Researcher: The site is a mostly helical surface where charged and nonpolar side chains lie side by side, so a binder has to cover greasy patches without stranding charges away from water. The target is bacterial 2-C-methyl-D-erythritol 2,4-cyclodiphosphate synthase, and the binder is an 88-residue minibinder.

Target sequence: MNIRIGNGYDIHRLAQERKLILGGVEISHSLGLLGHSDADVLTHAIMDAMLGALSLGDIGHYFPPSDDKWAGADSLMLLDRVNNLIQEQGWKVGNIDSVVVAERPKLKPHIQKMREKLAAVLQIEPNQVGVKATTNEKLGPVGEEKGICAYAVVLLVVSG

Starting binder sequence: DRERLEEARFKYKYDFQMYKWKGDIEAIRKLLYEFAKELREIIKDIKDKEMRELLKEIIKELEKLAKRVNEKNLKEIAKEYRRLLRRI

In silico complex, binder last:
């Protein structure tokens, strides 16, 4: 009654001459993610999880790829907008757990900064934001380094 | 314009949270004054009269928070700050 759960999934193609941004952290790599915004697949999965917890649809409903207003947009600013929306509905983030699936680059050195940036935008503590990374064992498009995907689960709690 | 306002709102919301975690009162005070200064520049490009008046009020409230913030009232100041940010 006083809690809601949502999940989100997102995948973006790896491409040359793109920055690799995950959880708001720019990571040095030869390829980055292709998309209408900055293609931050982890932040996108989290936004979808937050919207899904309230049955509000997904980020495509609120930030359509066809709308040039969102071209190149910083996904952390989009996250802030989604966070405001759920707060207007009387909810706040309780905690998040997530997985980024990528073969390369190594993400472990960047995870703590991702947690901190996401938590700061959501105005919660870093220990409420779980981020894990794994490979796809060289299987499929992600395993062949053609893309990176992310899963997120969000618990929302009623705000005071 | 609206885009510049949204970018500033986001930056100063994020930076406040980082300094709050550190308990860095002087950084928070400086940040609140810097945000007020940035809003004064943004107002010059705002055509909507109601928005300009709102931003003037927000600037005054930010400066009041900057004067008041200390180690004992940080949680209260943070709640007031969040309420101000929601208005813009």
């Amino acid at each position: 009654m006083n809690i809601r759960i949502g999940n989100g999934y997102d995948i973006h193609r790896l491409a040359q001459e793109r920055k690799l941004i995950l959880g708001g952290v720019e990571i040095s790599h030869s390829l980055g993610l292709l998309g209408h915004s900055d293609a931050d697949v982890l932040t996108h999965a989290i936004m979808d999880a937050m919207l899904g917890a309230l049955s509000l649809g997904d980020i495509g409903h609120y930030f359509p790829p066809s709308d040039d207003k969102w071209a190149g947009a910083d996904s952390l600013m989009l996250l802030d907008r989604v966070n405001n929306l759920i707060q207007e509905q009387g909810w706040k983030v309780g905690n998040i757990d997530s997985v980024v699936v990528a073969e390369r680059p190594k993400l472990k050195p960047h995870i703590q900064k991702m947690r901190e940036k996401l938590a700061a935008v959501l105005q919660i503590e870093p220990n409420q934001v779980g981020v894990k990374a794994t490979t796809n064992e060289k299987l499929g498009p992600v395993g062949e380094e053609k893309g990176i995907c992310a899963y997120a689960v969000v618990l929302l709690v009623v705000s005071g | 314009d609206r885009e510049r306002l949204e970018e500033a709102r986001f930056k100063y919301k994020y930076d406040f949270q980082m300094y709050k975690w550190k308990g860095d009162i002087e950084a928070i005070r400086k940040l609140l004054y810097e945000f007020a200064k940035e809003l004064r520049e943004i107002i010059k490009d705002i055509k909507d009269k109601e928005m300009r008046e709102l931003l003037k009020e927000i600037i005054k409230e930010l400066e009041k928070l900057a004067k008041r913030v200390n180690e004992k009232n940080l949680k209260e100041i943070a709640k007031e700050y969040r309420r101000l940010l929601r208005r813009i």

Modeller: All structures and binding outcomes here come from computation, and none is a measurement. Each mutant is compared with the parent, the best design so far, and edits are always in the binder. The starting design has no reliable predicted placement on the target.

Researcher: Then F10, in binder helix 1, has no known partners. Is F10V predicted to be deleterious to binding?

Modeller: Yes, deleterious. The mutant also lacks a reliable placement, so contacts cannot explain the result. Valine offers less nonpolar surface and suits a helix less well, and either could matter.

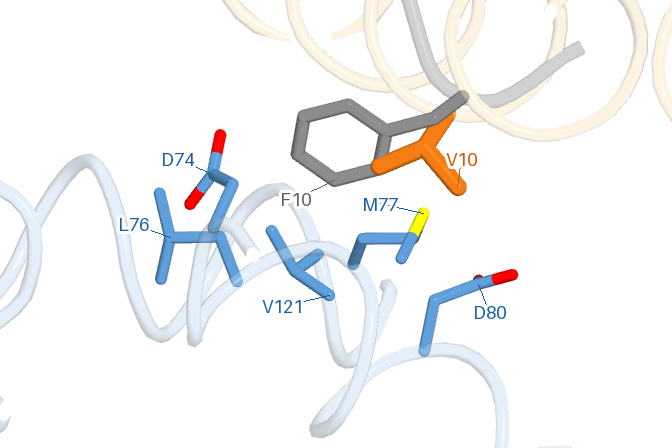
F10V near target L76, M77, D80 and V121, with the old side chain gray, the new one orange and target residues blue. Each close-up shows one of several predicted models, with close polar atoms joined by dashes; the discussion ignores those that don't recur across predictions.

Researcher: K13, in the same helix, has no assignable contacts either. Would K13H leave the binder binding any differently from the parent?

Modeller: Yes, more weakly, by prediction, with the placement still unresolved. Histidine is shorter than lysine and usually uncharged, so losing reach or charge may be the cost.

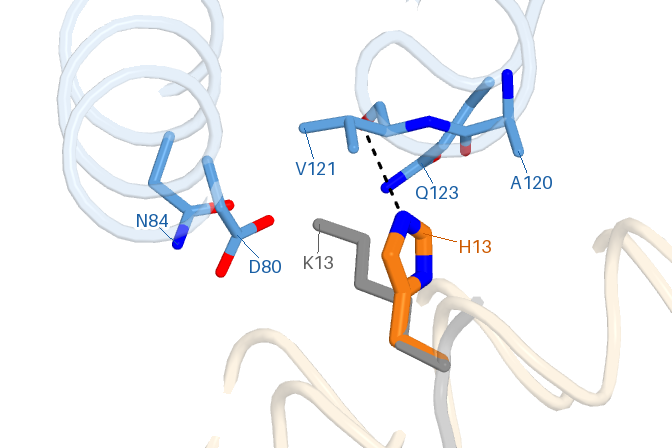
K13H near target D80, N84 and Q123.

Researcher: Does W21V, further along helix 1 and again without known partners, weaken or strengthen the modelled association?

Modeller: It weakens it. A broad aromatic ring becomes a small branched group, but there is no trustworthy complex to show why that hurts.

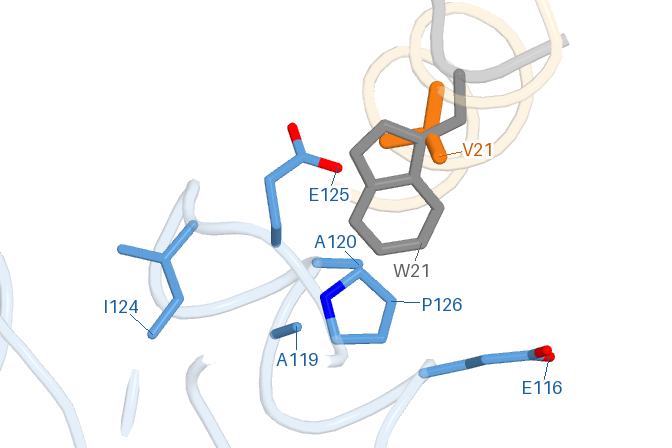
W21V near target E116, A119, A120 and P126.

Researcher: E7K+W21N+M51I+Y81F changes helices 1, 3 and 4, at residues with no established contacts. Does the binder become less sticky toward the target?

Modeller: No, it is predicted to be about equally sticky, and it still has no settled position. The edits could offset one another, so none is shown to be harmless alone. The parent stays.

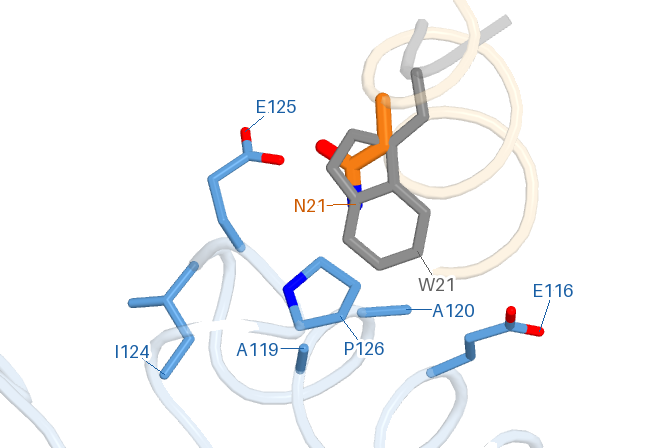
W21N near target E116, A119, A120 and P126.

Researcher: E6 is another helix 1 residue with unknown partners. Describe the predicted binding consequence of E6W.

Modeller: None. Trading an acid for a large aromatic group leaves the docking uncertain, and the edit is not kept.

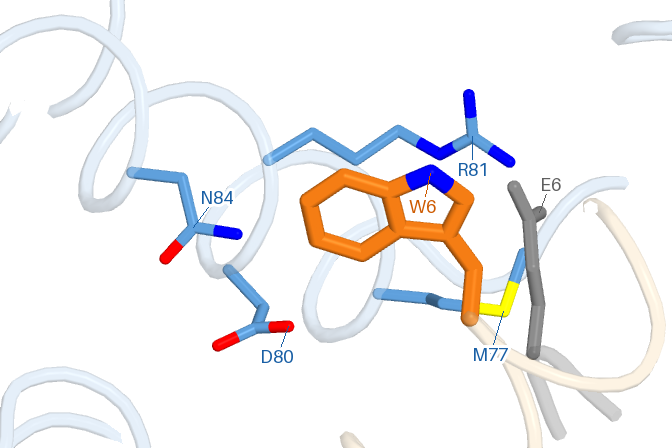
E6W near target M77, D80, R81 and N84.

Researcher: The parent still has W21, with no defined contacts. Is W21F deleterious in the model?

Modeller: No, it is highly advantageous, and this mutant becomes the parent. The binder now has a credible placement, with F21 lying against target E116, A119, A120, E125 and P126. Alanines and proline offer a shallow nonpolar surface, and the glutamates can add the carbon portions of their side chains. A phenyl ring plausibly fits where tryptophan is too bulky and valine covers too little.

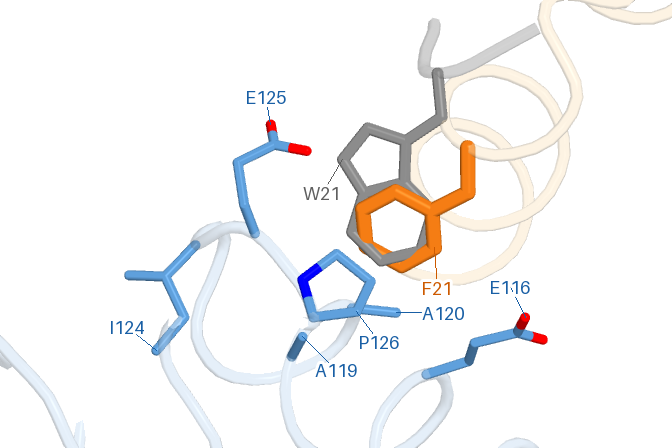
W21F near target E116, A119, A120, E125 and P126.

Researcher: In this parent, binder Q17 rests against target A120 and Q123. Would Q17V change the expected binding?

Modeller: Yes, it is predicted to bind far more weakly, and the defined placement is lost. Valine branches close to the backbone and has no side-chain hydrogen-bonding group, so I infer that it supplies the wrong shape or polarity here.

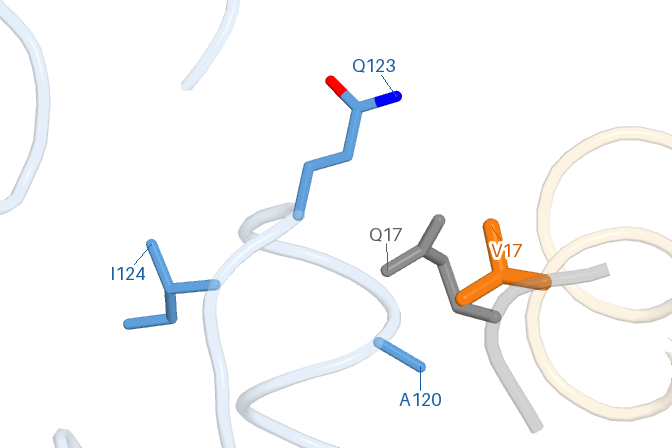
Q17V near target A120, Q123 and I124.

Researcher: Consider E6L+K13Y+Q17A+F21W. Binder E6 forms a salt bridge with target R81, while K13 forms one with target D80 and leans on Q123. Q17 and F21 have the contacts just described. Does this mutant weaken or strengthen the association?

Modeller: It greatly weakens the predicted association, and no dependable complex remains. Both charges and the amide are removed together. The return to tryptophan is suspect, given the single edit at 21, but the loss cannot be divided among the edits.

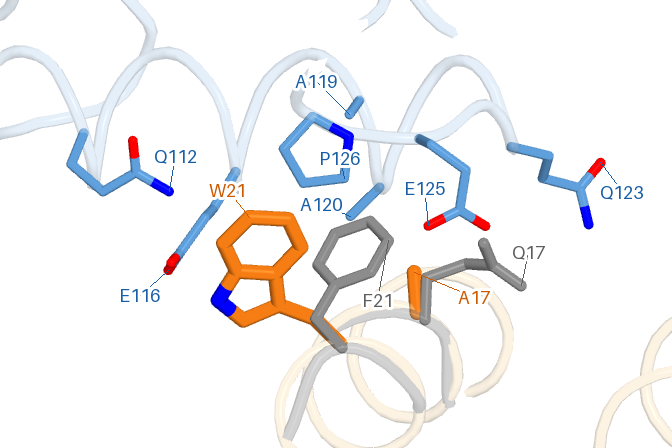
F21W and Q17A, with the mutant laid onto the parent's pose, near target E116, A120, Q123 and P126.

Researcher: Q17N shortens the side chain that meets target A120 and Q123. Does the binder become less sticky?

Modeller: No, it becomes stickier in the prediction, and Q17N is carried forward. N17 gives up the contact with Q123, but stays against A120 and hydrogen-bonds to its backbone. Elsewhere, binder R9 gains a hydrogen bond to target N84. One methylene less probably puts the amide at a better distance from the target backbone, a bond that valine's side chain could not make.

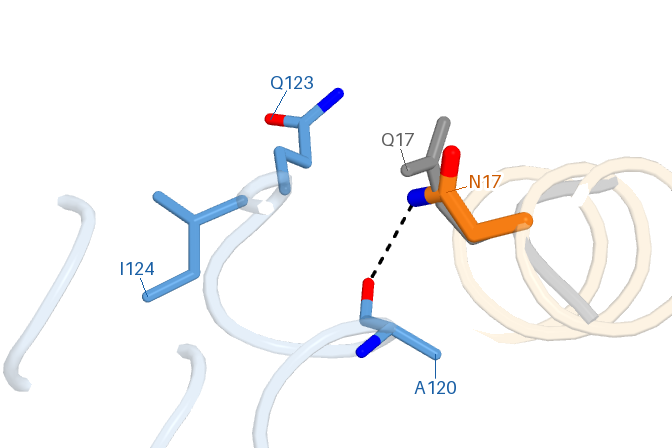
Q17N near target A120, Q123 and I124.

Researcher: E41, in binder helix 2, has no lasting contact with the target. What is the modelled consequence of E41K for binding?

Modeller: None. The lysine finds no partner on the target either, which probably explains why reversing the charge matters so little. The parent is unchanged.

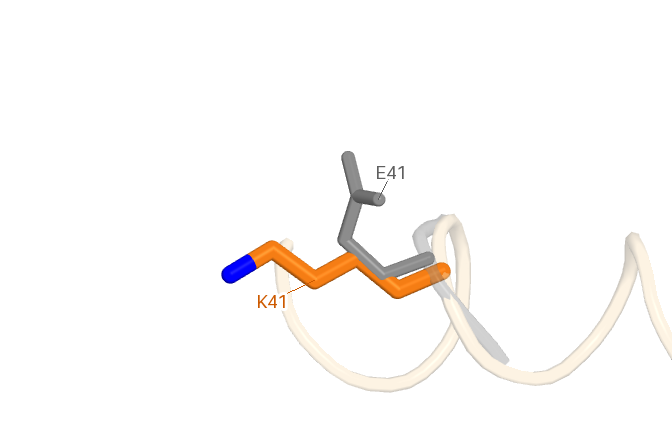
E41K, with no target residue close enough to draw.

Researcher: Take R9Y+K13S+M18F+F21Y. Binder R9 bonds to target N84, K13 meets D80 and Q123, M18 lies on E116 and A120, and F21 covers the patch around A119 and P126. Is this combination predicted to be deleterious?

Modeller: Yes, severely, and the model can no longer place the binder with confidence. Serine cannot replace lysine's salt bridge, a rigid ring at 18 may crowd the surface, and tyrosine at 21 may bury a hydroxyl. These are possibilities, since no edit is isolated.

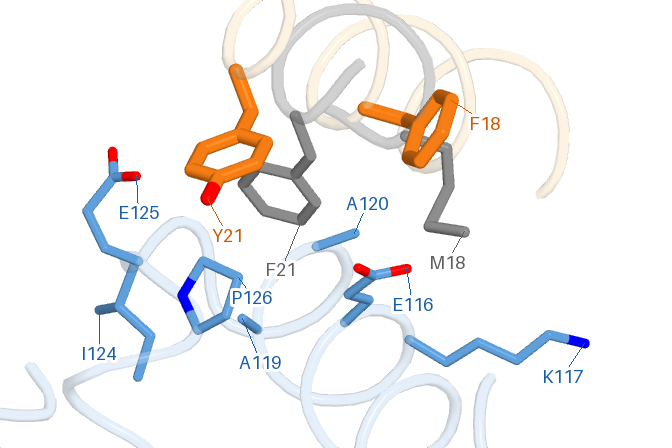
F21Y and M18F near target E116, K117, A119, A120 and P126.

Researcher: Binder K20, in helix 1, forms a salt bridge with target E125. Would K20H bind any differently from the parent?

Modeller: Yes, the prediction is for much weaker binding. H20 only grazes E125. Binder R9 also loses its bond to target N84, and binder R82 its contact with target Q123. Histidine probably lacks the length and steady positive charge to hold the glutamate, and the distant losses suggest that the whole binder shifts.

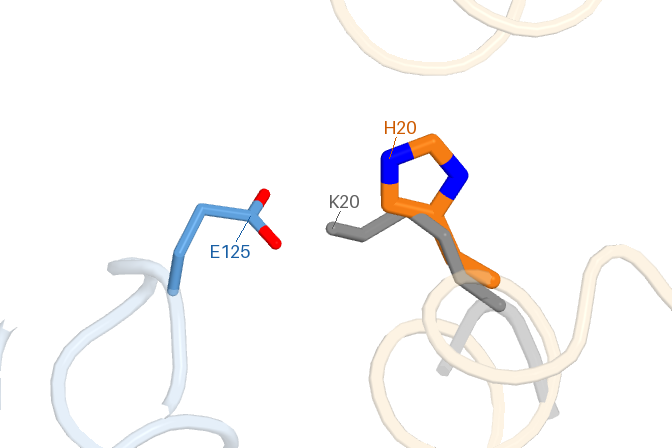
K20H near target E125.

Researcher: M51 sits in helix 3, without persistent target contacts. Does M51L weaken or strengthen the computed association?

Modeller: It does neither. One nonpolar side chain replaces another of similar size, and leucine likewise stays clear of the target. The edit is not adopted.

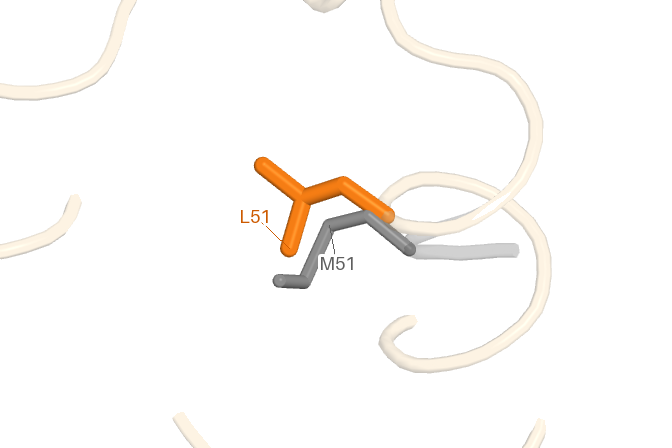
M51L, with no target residue close enough to draw.

Researcher: R9S changes the helix 1 arginine that hydrogen-bonds to target N84. Does the binder become less sticky?

Modeller: No, it is expected to be about equally sticky, although serine makes no steady contact with the target. A flexible arginine may gain little by bonding to asparagine when water can satisfy both. This also suggests that Q17N owes little of its benefit to the R9 bond. The parent keeps R9.

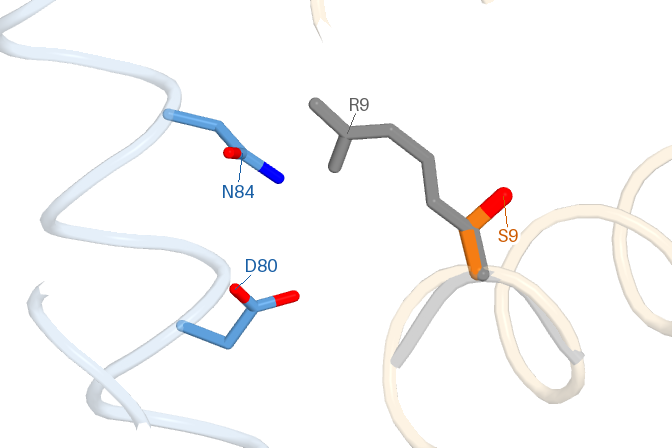
R9S near target D80 and N84.

Researcher: In E7Q+F10S+K13P+F21L, binder E7 only brushes target M77, whereas F10 sits against L76, M77, D80 and V121. K13 pairs with D80 and touches Q123, and F21 covers its patch around A119 and P126. Can you give the predicted binding consequence?

Modeller: Decline. It is a steep one, leaving no credible docking. Both phenyl rings go, and proline removes a charge while probably disrupting helix 1. The earlier setbacks with F10V and K13H fit this picture, but do not say which edit dominates here.

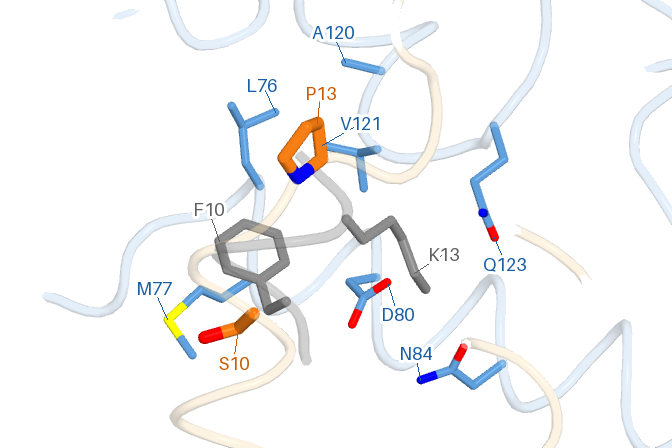
F10S and K13P, with the mutant laid onto the parent's pose, near target L76, M77, D80, V121 and Q123.

Researcher: K20R+K79E+Y81F+R82K spans helices 1 and 4. Binder K20 pairs with target E125 and binder R82 rests on target Q123, while binder K79 and Y81 have no regular target contact. Is this mutant deleterious to predicted binding?

Modeller: No, it is advantageous, and the new parent carries all these edits. R20 keeps the salt bridge with E125. K82 stays against Q123 and adds a hydrogen bond to its backbone, while E79 and F81 remain out of contact. Arginine preserves the reach and charge that histidine lacks, and the new backbone bond may help, but no single edit can take the credit.

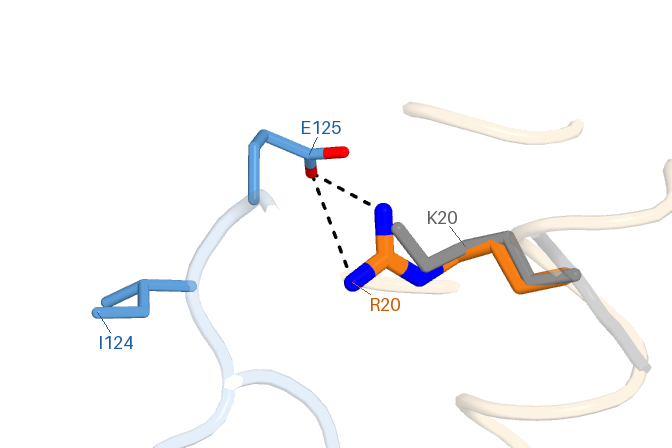
K20R near target I124 and E125.

Researcher: V69 lies in a binder loop and has no sustained target contact. Would V69L bind any differently from the parent?

Modeller: No, essentially no differently in the model. Leucine does not engage the target either, so its extra carbon presumably adds nothing to the interface. V69 stays.

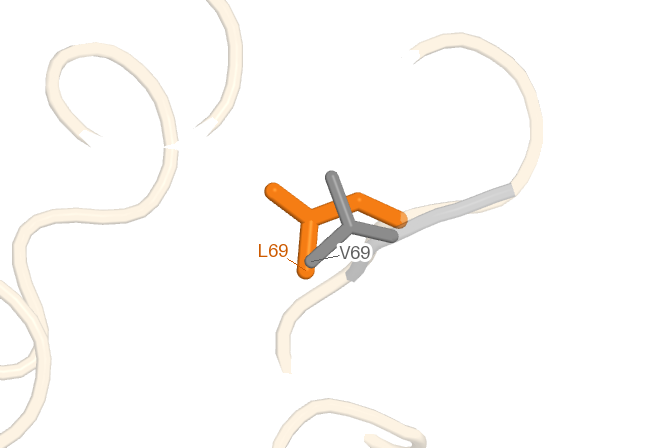
V69L, with no target residue close enough to draw.

Researcher: Binder R83, in helix 4, also lacks a steady partner on the target. Does R83K weaken or strengthen the predicted association?

Modeller: It does neither, and the parent stands. The positive charge is conserved, and K83, unlike its neighbor K82, makes no lasting contact with the target.

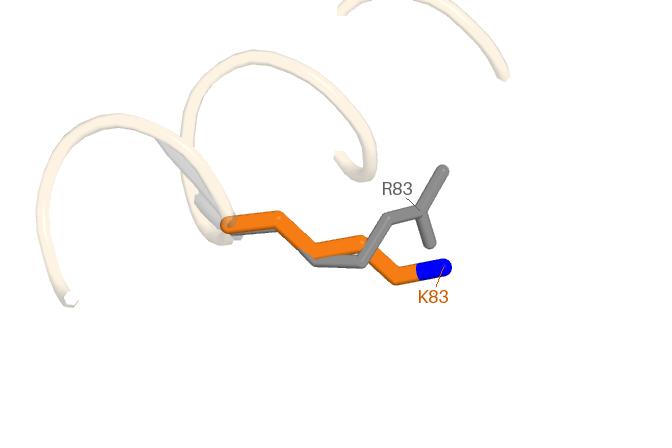
R83K, with no target residue close enough to draw.

Researcher: Which design is best overall?

Modeller: The one carrying Q17N+K20R+W21F+K79E+Y81F+R82K. It is predicted to bind far better than the starting design, and its interface is modelled with confidence.

Final binder sequence: DRERLEEARFKYKYDFNMYRFKGDIEAIRKLLYEFAKELREIIKDIKDKEMRELLKEIIKELEKLAKRVNEKNLKEIAEEFKRLLRRI

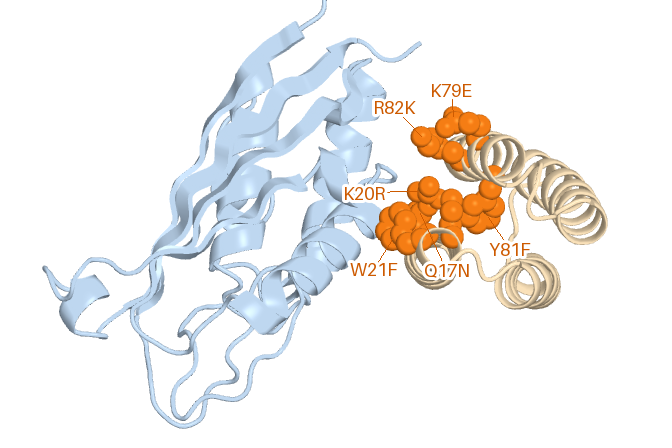
The whole final complex, with the target pale blue, the binder pale orange and the side chains that differ from the start shown as orange spheres.

Researcher: What does this target want from a binder?

Modeller: The predictions favor a helix with a nonpolar face bordered by matching charges. Binder F21 covers the target patch around A119, A120 and P126, and phenylalanine clearly outperforms tryptophan there. Binder F10 covers target L76, M77 and V121. Between those rings, binder Y14 lies on target K117, A120 and V121, and M18 on E116, K117 and A120, though neither is tested alone. Position 17 favors a short amide that can bond to the backbone of target A120.

Around that face, the models favor lysine or arginine at binder position 20 for target E125, and lysine at 13 for target D80. Binder E6 pairs with target R81, and binder K82 reaches the backbone of target Q123, but their separate value is unproven.

The predictions argue against valine at binder positions 10, 17 or 21, histidine at 13 or 20, and replacing several of the main contact residues with different chemistry at once. The edits tried at 9, 41, 51, 69 and 83 change little, so the predictions favor attention to shape and charge along the contacting face of helix 1.